# A nanobody against a rust fungus RNase H-like domain

The starting design is a nanobody (VHH) that lies across strands and loops of a reverse transcriptase RNase H-like domain-containing protein from Austropuccinia psidii MF-1.

Target sequence, possibly a single domain of that protein: MTDFKLPFKLYIYASGDGLGAVLHQVQIINDKPVEGPICFISRQIKPTEARYGSSQKECLCLVWALKKLNYFLEGCLFEVITDCKAFKSLLNMKTPNTYILRWQITIQEYRGNMSIVNKDGNIDPNRSNQCYRSEHNIL

Starting nanobody: EVQLVESGGGLVQPGRSLTLSCAASGFTSGTTWMGWYRQAPGKQRELVAAIWNGRTYYADSVKGRFTISRDNAKNSIYLQMNSLRPEDTALYYCAAIRLRESLSYWGQGTQVTVSS

Predicted complex (target, then binder):
């Protein structure tokens, strides 16, 4: 089902209690584009993470998803879809603290193959597929 | 409107070379996944080569003989085909995938025929 020659879409979602990500791929099936799910991952927010603001939680979600889904995303073209505008400002912060700097460094490793866009529609974090490298499946 | 226009096909003898071109319009091609597919009579369309962000893919049957490249100033991709064989005979299509829309685009194709 996964074709590593074709591009991915990564939908991320962070809430006060949890982090979620849905990985999709756009494939060419019968000469037509088909966007389909690859896997879904999630985890609960740790007590030490609860103090983060919403944009910090979204950035944490991306960093966590990149690490968990590196098997799929390393070397591949993909877009990250997020509903948090302030997220990009946090990534470009000039005087980041230690945690934001670590996040910026991790994200920088994917910058050549990754773009981040605001979503035009809803991400459904309850959708599930078998993920070969997923550590957490909510479904 | 997005368009892909292929050119450079033709009839050539085995062992010779051709360069295919695909001019893109209606989008900026530089970070877009783009590739060359081919379809021989009676066979399914197959991906021959792809390029995205300076990375490339080649099918095993063409690796070492074909080279894909991109010229962002001309908004175009190219396929340099060396050491052509009769089994390379096919209709060659340029393709693009625009992730934001989850859409693919195709050219009309350019014929490559390799025969004595």
């Amino acid at each position: 089902m996964t074709d590593f020659k074709l591009p991915f879409k990564l939908y991320i979602y962070a809430s006060g209690d949890g982090l979620g990500a849905v990985l999709h791929q756009v494939q060419i099936i019968n000469d037509k584009p088909v966007e389909g799910p690859i896997c879904f991952i999630s985890r609960q927010i740790k007590p030490t993470e609860a103090r983060y603001g919403s944009s910090q939680k979204e950035c944490l979600c991306l960093v966590w998803a990149l690490k968990k889904l590196n098997y799929f995303l390393e070397g591949c073209l993909f877009e990250v879809i997020t509903d948090c505008k302030a997220f990009k400002s946090l990534l470009n912060m000039k005087t980041p603290n230690t945690y934001i700097l670590r996040w910026q460094i991790t994200i920088q490793e994917y910058r050549g193959n990754m773009s981040i866009v605001n979503k035009d529609g809803n991400i459904d974090p309850n959708r599930s597929n078998q993920c070969y490298r997923s550590e957490h499946n909510i479904l | 409107e997005v368009q892909l226009v292929e050119s450079g096909g033709g009839l050539v003898q085995p062992g010779r070379s051709l360069t295919l071109s695909c001019a893109a319009s209606g989008f900026t091609s530089g970070t877009t996944w783009m590739g060359w597919y081919r379809q021989a009579p009676g066979k399914q369309r197959e991906l021959v080569a792809a390029i995205w962000n300076g990375r490339t893919y080649y099918a095993d049957s063409v690796k070492g003989r074909f080279t894909i490249s991109r010229d962002n100033a001309k908004n175009s991709i190219y396929l340099q085909m060396n050491s052509l064989r009769p089994e390379d005979t096919a209709l060659y299509y340029c393709a693009a995938i625009r992730l934001r829309e989850s859409l693919s685009y195709w050219g009309q194709g350019t014929q490559v025929t390799v025969s004595s």

The binder's third variable loop, CDR3, covers a largely hydrophobic surface around target Pro7, Val26 and Ile28, while CDR2 meets the loops bearing target Gly75 and Gly112. In CDR1, Trp33 hydrogen-bonds to the backbone of target Lys5, and the binder's framework reaches target Asp31 through Arg45 and Trp106. Numbering runs sequentially along each chain and follows no antibody scheme.

All structures and changes in binding described here are computational predictions, unconfirmed by experiment. Each design is made from, and compared with, the best one so far, called the parent. Swaps come in groups, so explanations for individual residues are inferences.

## CDR3 and its neighbouring loops

Design 1 changes threonine 32 to serine, arginine 100 to lysine and leucine 103 to isoleucine. In CDR1, Thr32 grazes target Leu77. In CDR3, Arg100 rests on target Val117 and hydrogen-bonds through its backbone to target Glu79, while Leu103 brushes target Pro33. Computed binding drops sharply. No reliable pose emerges, leaving it unclear why such conservative swaps cost so much.

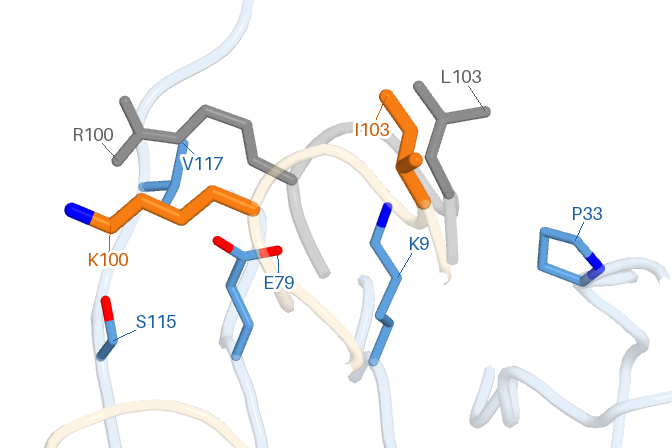
Arginine 100 to lysine and leucine 103 to isoleucine, with old side chains gray, new ones orange and target residues, including Pro33, Glu79 and Val117, blue. In every panel, a dashed line is a polar contact in that particular model; the text goes by what most predictions agree on, which may be fewer bonds.

Design 2 swaps arginine 55 to tyrosine and leucine 99 to alanine. Arg55, in CDR2, hydrogen-bonds to the backbone of target Gly75, and Leu99, in CDR3, nestles among target Pro7, Val26, Phe78 and Glu79. The pair is predicted to weaken binding. The new pose is uncertain, but alanine is probably too short to fill leucine's space.

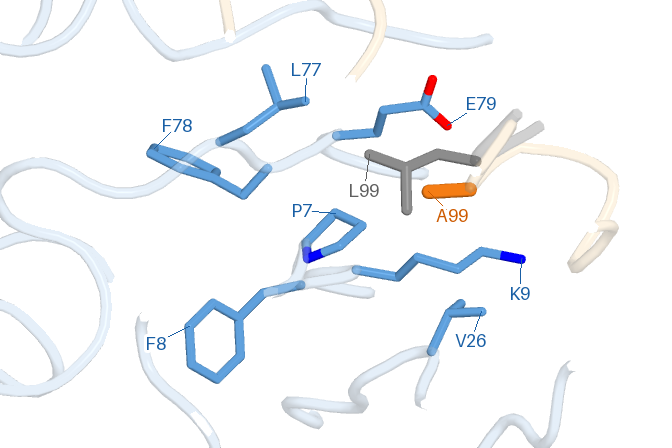
Leucine 99 to alanine among target Pro7, Val26, Phe78 and Glu79.

Design 3 takes arginine 55 to asparagine, isoleucine 97 to tyrosine and leucine 103 to isoleucine. Arg55 meets target Gly75, Leu103 skims target Pro33, and Ile97 lies against target Pro7, Val26 and Ile28. Predicted binding is much weaker, with no dependable pose. A long aromatic side chain may crowd the hydrophobic patch that isoleucine fits.

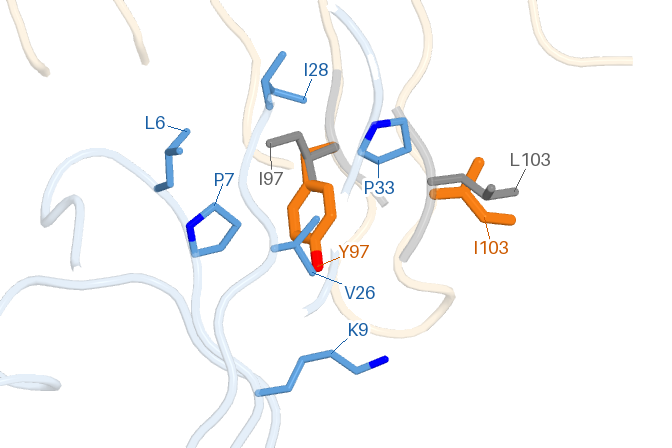
Isoleucine 97 to tyrosine and leucine 103 to isoleucine, overlaid on the parent's pose near target Pro7, Val26, Ile28 and Pro33.

In design 4, the swaps are tryptophan 52 to leucine, leucine 99 to lysine and serine 104 to methionine. Trp52, in CDR2, leans on target Leu77 and hydrogen-bonds to the backbone of target Gly75. Leu99 sits by target Pro7 and Phe78, and Ser104 against target Pro33. Computed binding goes down steeply. The binder cannot be placed with confidence, though losing an indole ring and bringing charge into a mostly nonpolar site are both plausible costs.

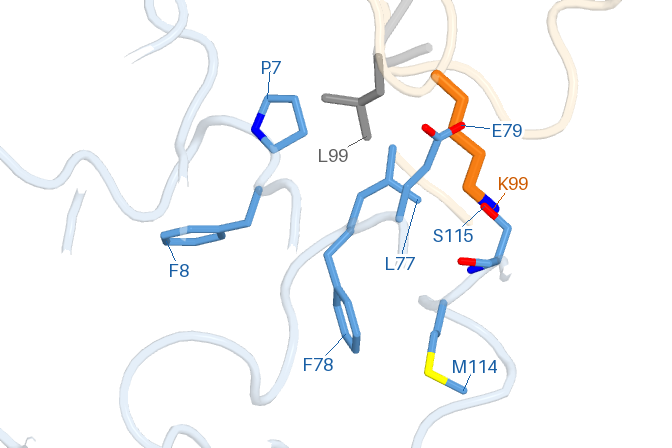
Leucine 99 to lysine, overlaid on the parent's pose near target Pro7, Leu77, Phe78 and Glu79.

Design 5 pairs threonine 32 to tryptophan, at the fringe by target Leu77, with isoleucine 97 to arginine, over target Pro7, Val26 and Ile28. This is predicted to weaken binding greatly, and the new contacts are unresolved. Arginine would likely have to shed water with no opposite charge in that patch to compensate.

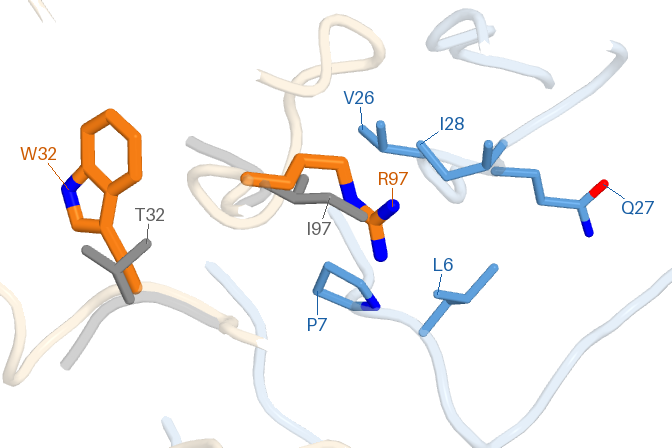
Isoleucine 97 to arginine and threonine 32 to tryptophan, overlaid on the parent's pose with target Pro7, Val26 and Ile28.

Design 6 changes arginine 55 to tyrosine and serine 104 to arginine, replacing residues that touch target Gly75 and Pro33, respectively. A large fall in computed binding follows, without a trustworthy pose. Tyr55 also appears in the milder loss of design 2, which casts some suspicion on the bulky, charged Arg104.

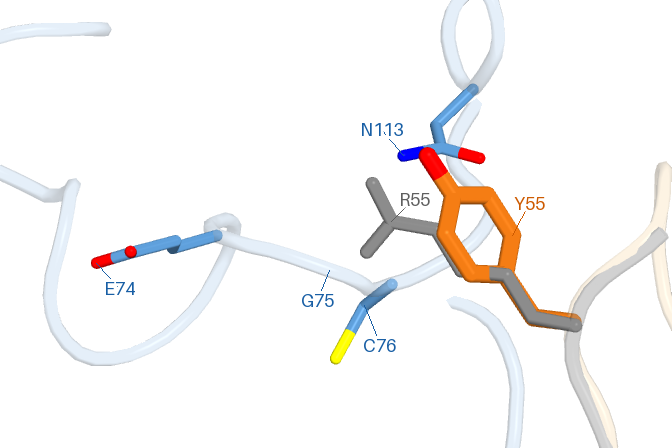
Arginine 55 to tyrosine, overlaid on the parent's pose near target Glu74, Gly75 and Asn113.

Design 7 swaps arginine 55 to glycine, arginine 100 to serine and serine 104 to alanine. Arg55 contacts target Gly75, Arg100 target Glu79 and Val117, and Ser104 target Pro33. Computed binding goes up sharply, and this design becomes the parent.

Gly55 makes no lasting contact, Ser100 keeps the backbone hydrogen bond to target Glu79, and Ala104 still rests on target Pro33. Binder Trp52 gains packing against target Cys76. The arginine side chains therefore seem dispensable. Glycine may let CDR2 turn more comfortably, and alanine's methyl group suits a proline ring, but no swap can take the credit alone.

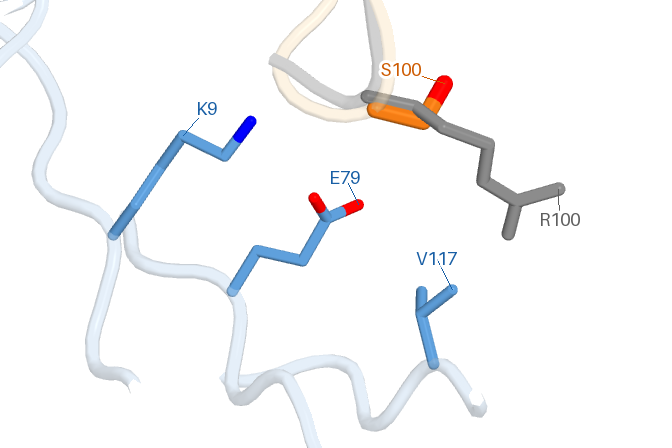
Arginine 100 to serine beside target Lys9, Glu79 and Val117.

## Polar contacts and aromatic side chains

Design 8 takes glycine 55 to arginine, serine 100 to threonine and serine 102 to asparagine. Gly55 has no regular partner, the Ser100 backbone bonds to target Glu79, and Ser102 hydrogen-bonds to target Lys9 and Glu35. The set is predicted to weaken binding substantially and gives no clear pose. Restoring arginine may undo part of the earlier gain, and larger residues may disturb CDR3's hydrogen bonds.

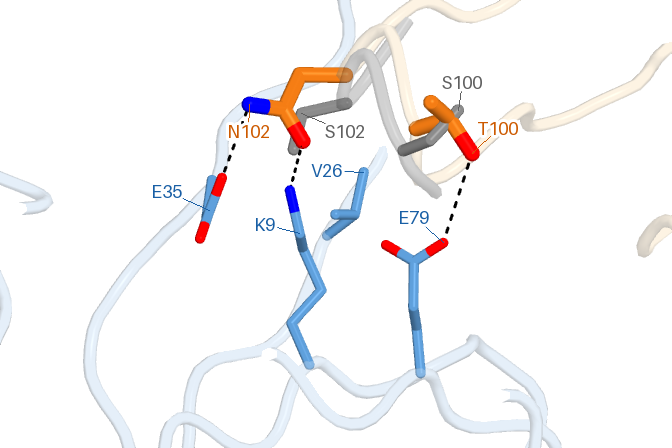
Serine 102 to asparagine and serine 100 to threonine near target Lys9, Glu35 and Glu79.

Design 9 combines tyrosine 57 to leucine with serine 102 to asparagine. Tyr57, in CDR2, lies along target Lys5, while Ser102 links target Lys9 and Glu35. Computed binding falls far below the parent's, and the placement is doubtful. Asn102 is shared with design 8, suggesting that this site prefers serine's short reach, although Leu57 may contribute.

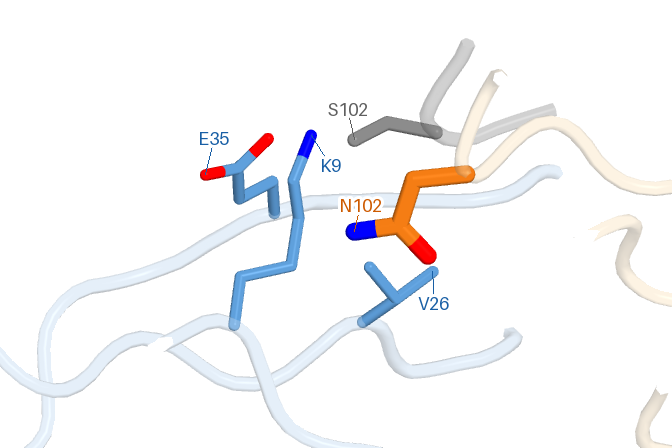
Serine 102 to asparagine, overlaid on the parent's pose with target Lys9, Val26 and Glu35.

Design 10 changes tryptophan 52 to tyrosine and serine 100 to phenylalanine. Trp52 touches target Lys5, Cys76 and Leu77 and bonds to the backbone of target Gly75, while Ser100 bonds to target Glu79. The predicted loss of binding is large.

Tyr52 lies against target Leu77 and Phe78 and hydrogen-bonds to target Ser115. Phe100 touches target Lys119, its backbone bonding to target Lys9 and Glu79. However, binder Trp33 and Asn53 lose their hydrogen bonds to the target backbone, and binder Leu99 leaves target Leu77. The new contacts seem to come at the price of a shifted fit.

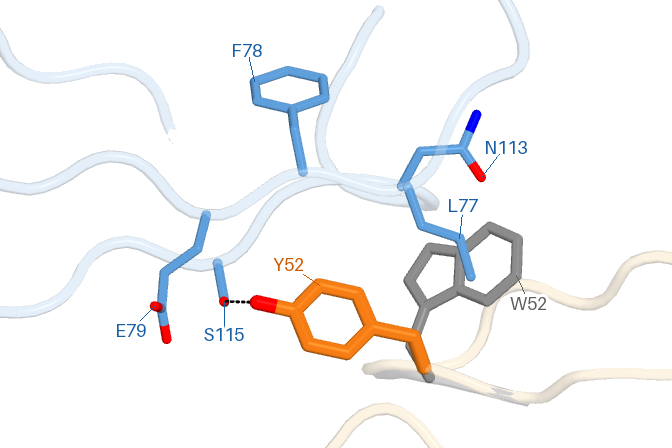
Tryptophan 52 to tyrosine near target Leu77, Phe78 and Ser115, with the parent overlaid on the new pose.

Design 11 swaps threonine 31 to leucine, threonine 32 to valine and tryptophan 52 to leucine. Both threonines only graze target Leu77, whereas Trp52 spans target Lys5 and the loop from Gly75 to Leu77. Computed binding goes down markedly. Leu31 gains packing on target Leu77, Phe78 and Ser115, but Val32 stays peripheral and Leu52 scarcely reaches target Lys5 and Gly75. Extra hydrophobic contact from CDR1 apparently cannot replace the broad tryptophan ring.

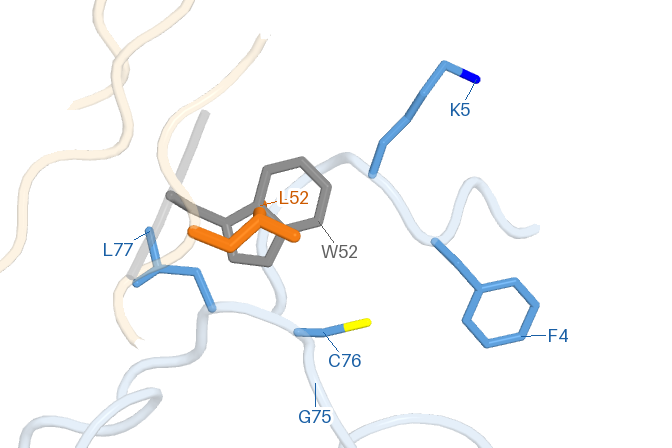
Tryptophan 52 to leucine beside target Lys5, Gly75, Cys76 and Leu77.

Design 12 takes tryptophan 33 to phenylalanine, isoleucine 97 to tyrosine and serine 100 to tyrosine. Trp33 covers target Leu6 and Pro7 and bonds to the backbone of target Lys5. Ile97 occupies the patch around target Val26, and Ser100 bonds to target Glu79. Binding is predicted to be far weaker, with no settled pose. Phenylalanine lacks tryptophan's hydrogen-bond donor, and Tyr97 may again be too large.

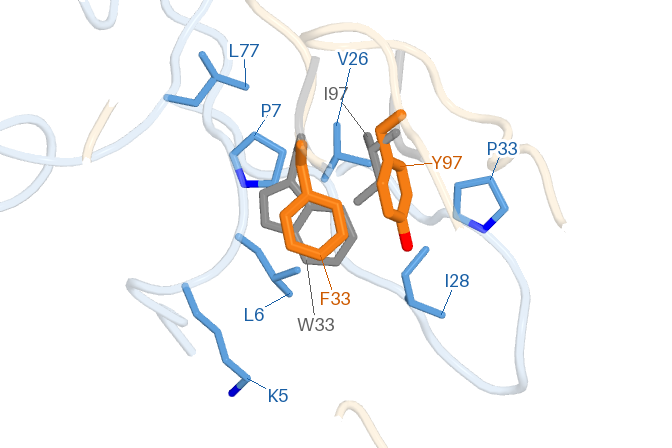
Isoleucine 97 to tyrosine and tryptophan 33 to phenylalanine, overlaid on the parent's pose with target Lys5, Pro7, Val26 and Ile28.

Design 13 changes leucine 99 to tyrosine and leucine 103 to asparagine. In this parent, Leu99 is surrounded by target Pro7, Lys9, Val26, Leu77, Phe78 and Glu79, while Leu103 just reaches target Pro33. Computed binding declines steeply. The geometry is uncertain, but such an enclosed site may lack room for tyrosine.

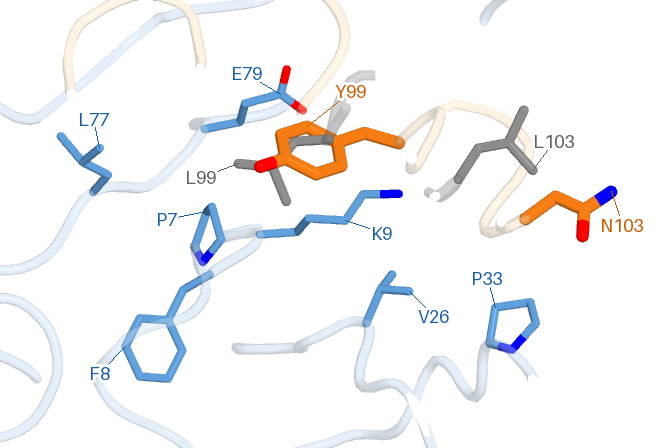
Leucine 99 to tyrosine and leucine 103 to asparagine near target Pro7, Val26, Pro33 and Leu77.

## The CDR1 and CDR2 side

Design 14 swaps threonine 32 to tyrosine and tyrosine 57 to asparagine. Thr32 brushes target Leu77, and Tyr57 rests against target Lys5. Together they are predicted to strengthen binding, and both carry forward into the new parent.

Asn57 keeps the contact with target Lys5 and adds a hydrogen bond to the backbone of target Phe4, a good use of a short amide. Tyr32 remains marginal, but binder Thr31 and Trp33 now pack against target Leu77, and Thr31 bonds to target Ser115. In exchange, binder Trp52 loses its contact with target Lys5 and its bond to target Gly75, and binder Asn53 loses its bond to target Gly112. The benefit may come from both loops resettling.

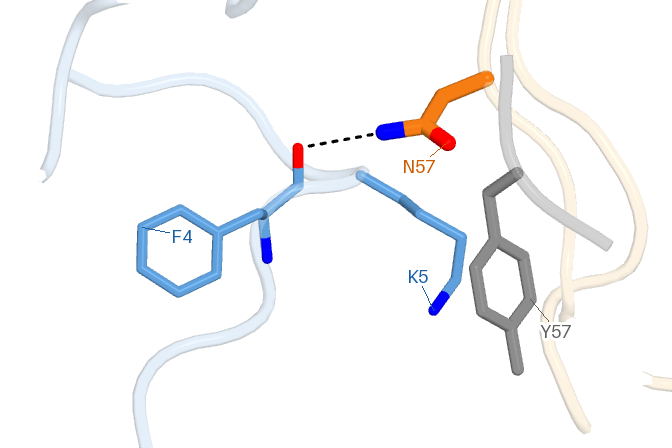
Tyrosine 57 to asparagine beside target Phe4 and Lys5.

Design 15 takes threonine 31 to asparagine, glycine 54 to asparagine and tyrosine 58 to alanine. Thr31 meets target Leu77 and Ser115, Gly54 pairs backbone to backbone with target Gly112, and Tyr58 skims target Lys5. Computed binding goes down.

Asn31 and Ala58 keep their predecessors' contacts, while the Asn54 backbone bonds to target Asn113 instead. Binder Trp52 trades a hydrogen bond to target Asn113 for its earlier one to target Gly75, and CDR3 gives up some contact with target Lys9 and Val26. Glycine's flexibility may allow a better seating of CDR2.

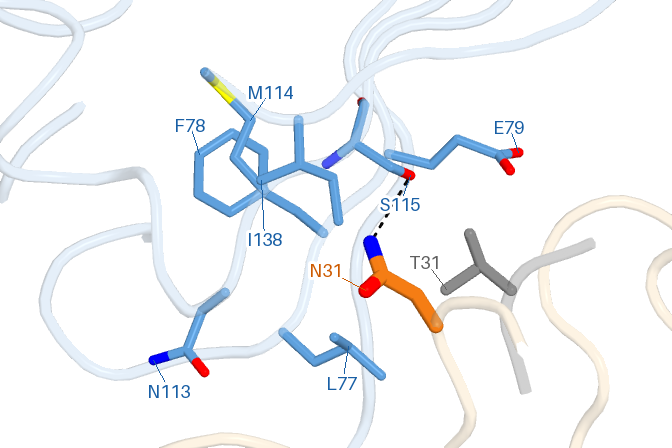
Threonine 31 to asparagine near target Leu77, Phe78 and Ser115.

## Across the hydrophobic centre

Design 16 pairs tryptophan 52 to phenylalanine with leucine 99 to phenylalanine. Trp52 lies on target Cys76 and Leu77 and bonds to target Asn113, and Leu99 fits between target Pro7 and the stretch from Leu77 to Glu79. Predicted binding weakens greatly, and no convincing pose is found. Both positions stay hydrophobic, so shape and the lost indole hydrogen bond probably matter.

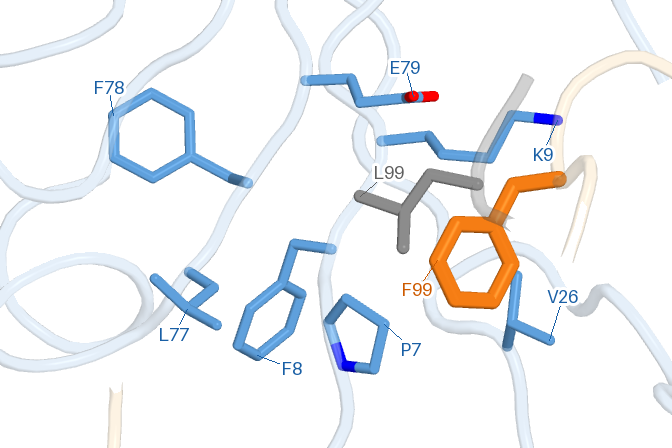
Leucine 99 to phenylalanine among target Pro7, Leu77, Phe78 and Glu79.

Design 17 changes alanine 59 to valine, isoleucine 97 to valine and serine 102 to tyrosine. Ala59, in CDR2, grazes target Lys5; Ile97 covers target Pro7, Val26 and Ile28; and Ser102 meets target Lys9, Val26 and Glu35. Computed binding drops heavily, leaving the pose in doubt. Tyrosine is unlikely to reproduce serine's close hydrogen bonds, and Val97 may underfill its patch.

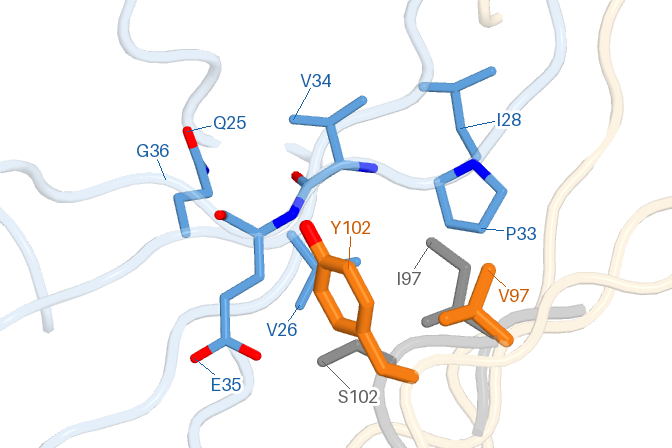
Serine 102 to tyrosine and isoleucine 97 to valine, overlaid on the parent's pose with target Val26, Ile28 and Glu35.

Design 18 swaps tryptophan 33 to phenylalanine, tryptophan 52 to leucine and serine 102 to asparagine. Both tryptophans touch target Leu77, with Trp33 bonding to the backbone of target Lys5 and Trp52 to target Asn113. Ser102 contacts target Lys9, Val26 and Glu35. The combination is predicted to weaken binding severely.

Phe33 packs against target Pro7 and Leu77, and Leu52 against target Leu77 and Phe78, but neither side chain can hydrogen-bond. Asn102 retains serine's bonds without touching target Val26, and binder Ile97 loses target Pro7. Missing indole bonds and looser packing are the likely costs.

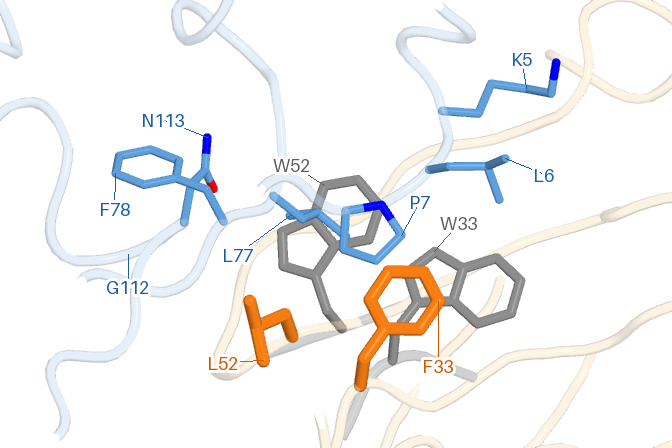
Tryptophan 52 to leucine and tryptophan 33 to phenylalanine near target Lys5, Pro7, Leu77 and Asn113.

## The whole interface

Design 14 is the best overall, with a confidently modelled interface and far stronger predicted binding than the start. It carries Gly55, Ser100 and Ala104 from design 7, together with Tyr32 and Asn57.

Its sequence: EVQLVESGGGLVQPGRSLTLSCAASGFTSGTYWMGWYRQAPGKQRELVAAIWNGGTNYADSVKGRFTISRDNAKNSIYLQMNSLRPEDTALYYCAAIRLSESLAYWGQGTQVTVSS

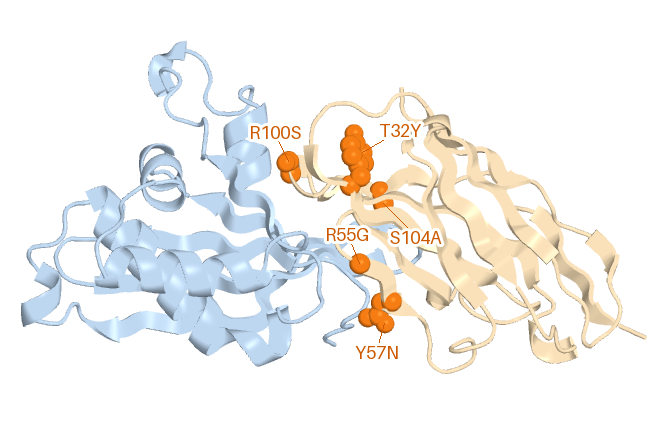
The whole final complex, with the target pale blue, the binder pale orange and side chains that differ from the start as orange spheres.

The predictions favor a binder with medium-sized aliphatic residues at the centre: Ile97 over target Pro7, Val26 and Ile28, and Leu99 between target Pro7 and Phe78. They also favor tryptophan at binder positions 33 and 52, where it supplies both broad packing and a hydrogen bond. The binder's framework completes the interface, with Tyr37, Arg45 and Trp106 around target Ile28 and Asp31, and Leu47 by target Lys5, although no design varies these.

Around that centre, the predictions prefer small binder residues: Ser102 to bridge target Lys9 and Glu35, Ala104 against target Pro33, Ser100 where the backbone makes the contact, and glycines at 54 and 55. Short polar side chains suit the edges, with Thr31 bonding to target Ser115 and Asn57 to the backbone of target Phe4.

They argue against charge or aromatic bulk at binder positions 97 and 99, shrinking either residue, replacing Trp33 or Trp52, and enlarging positions 100, 102 or 104. Each of these preferences rests on swaps made in combination, so the computed pattern as a whole is firmer than any single part of it.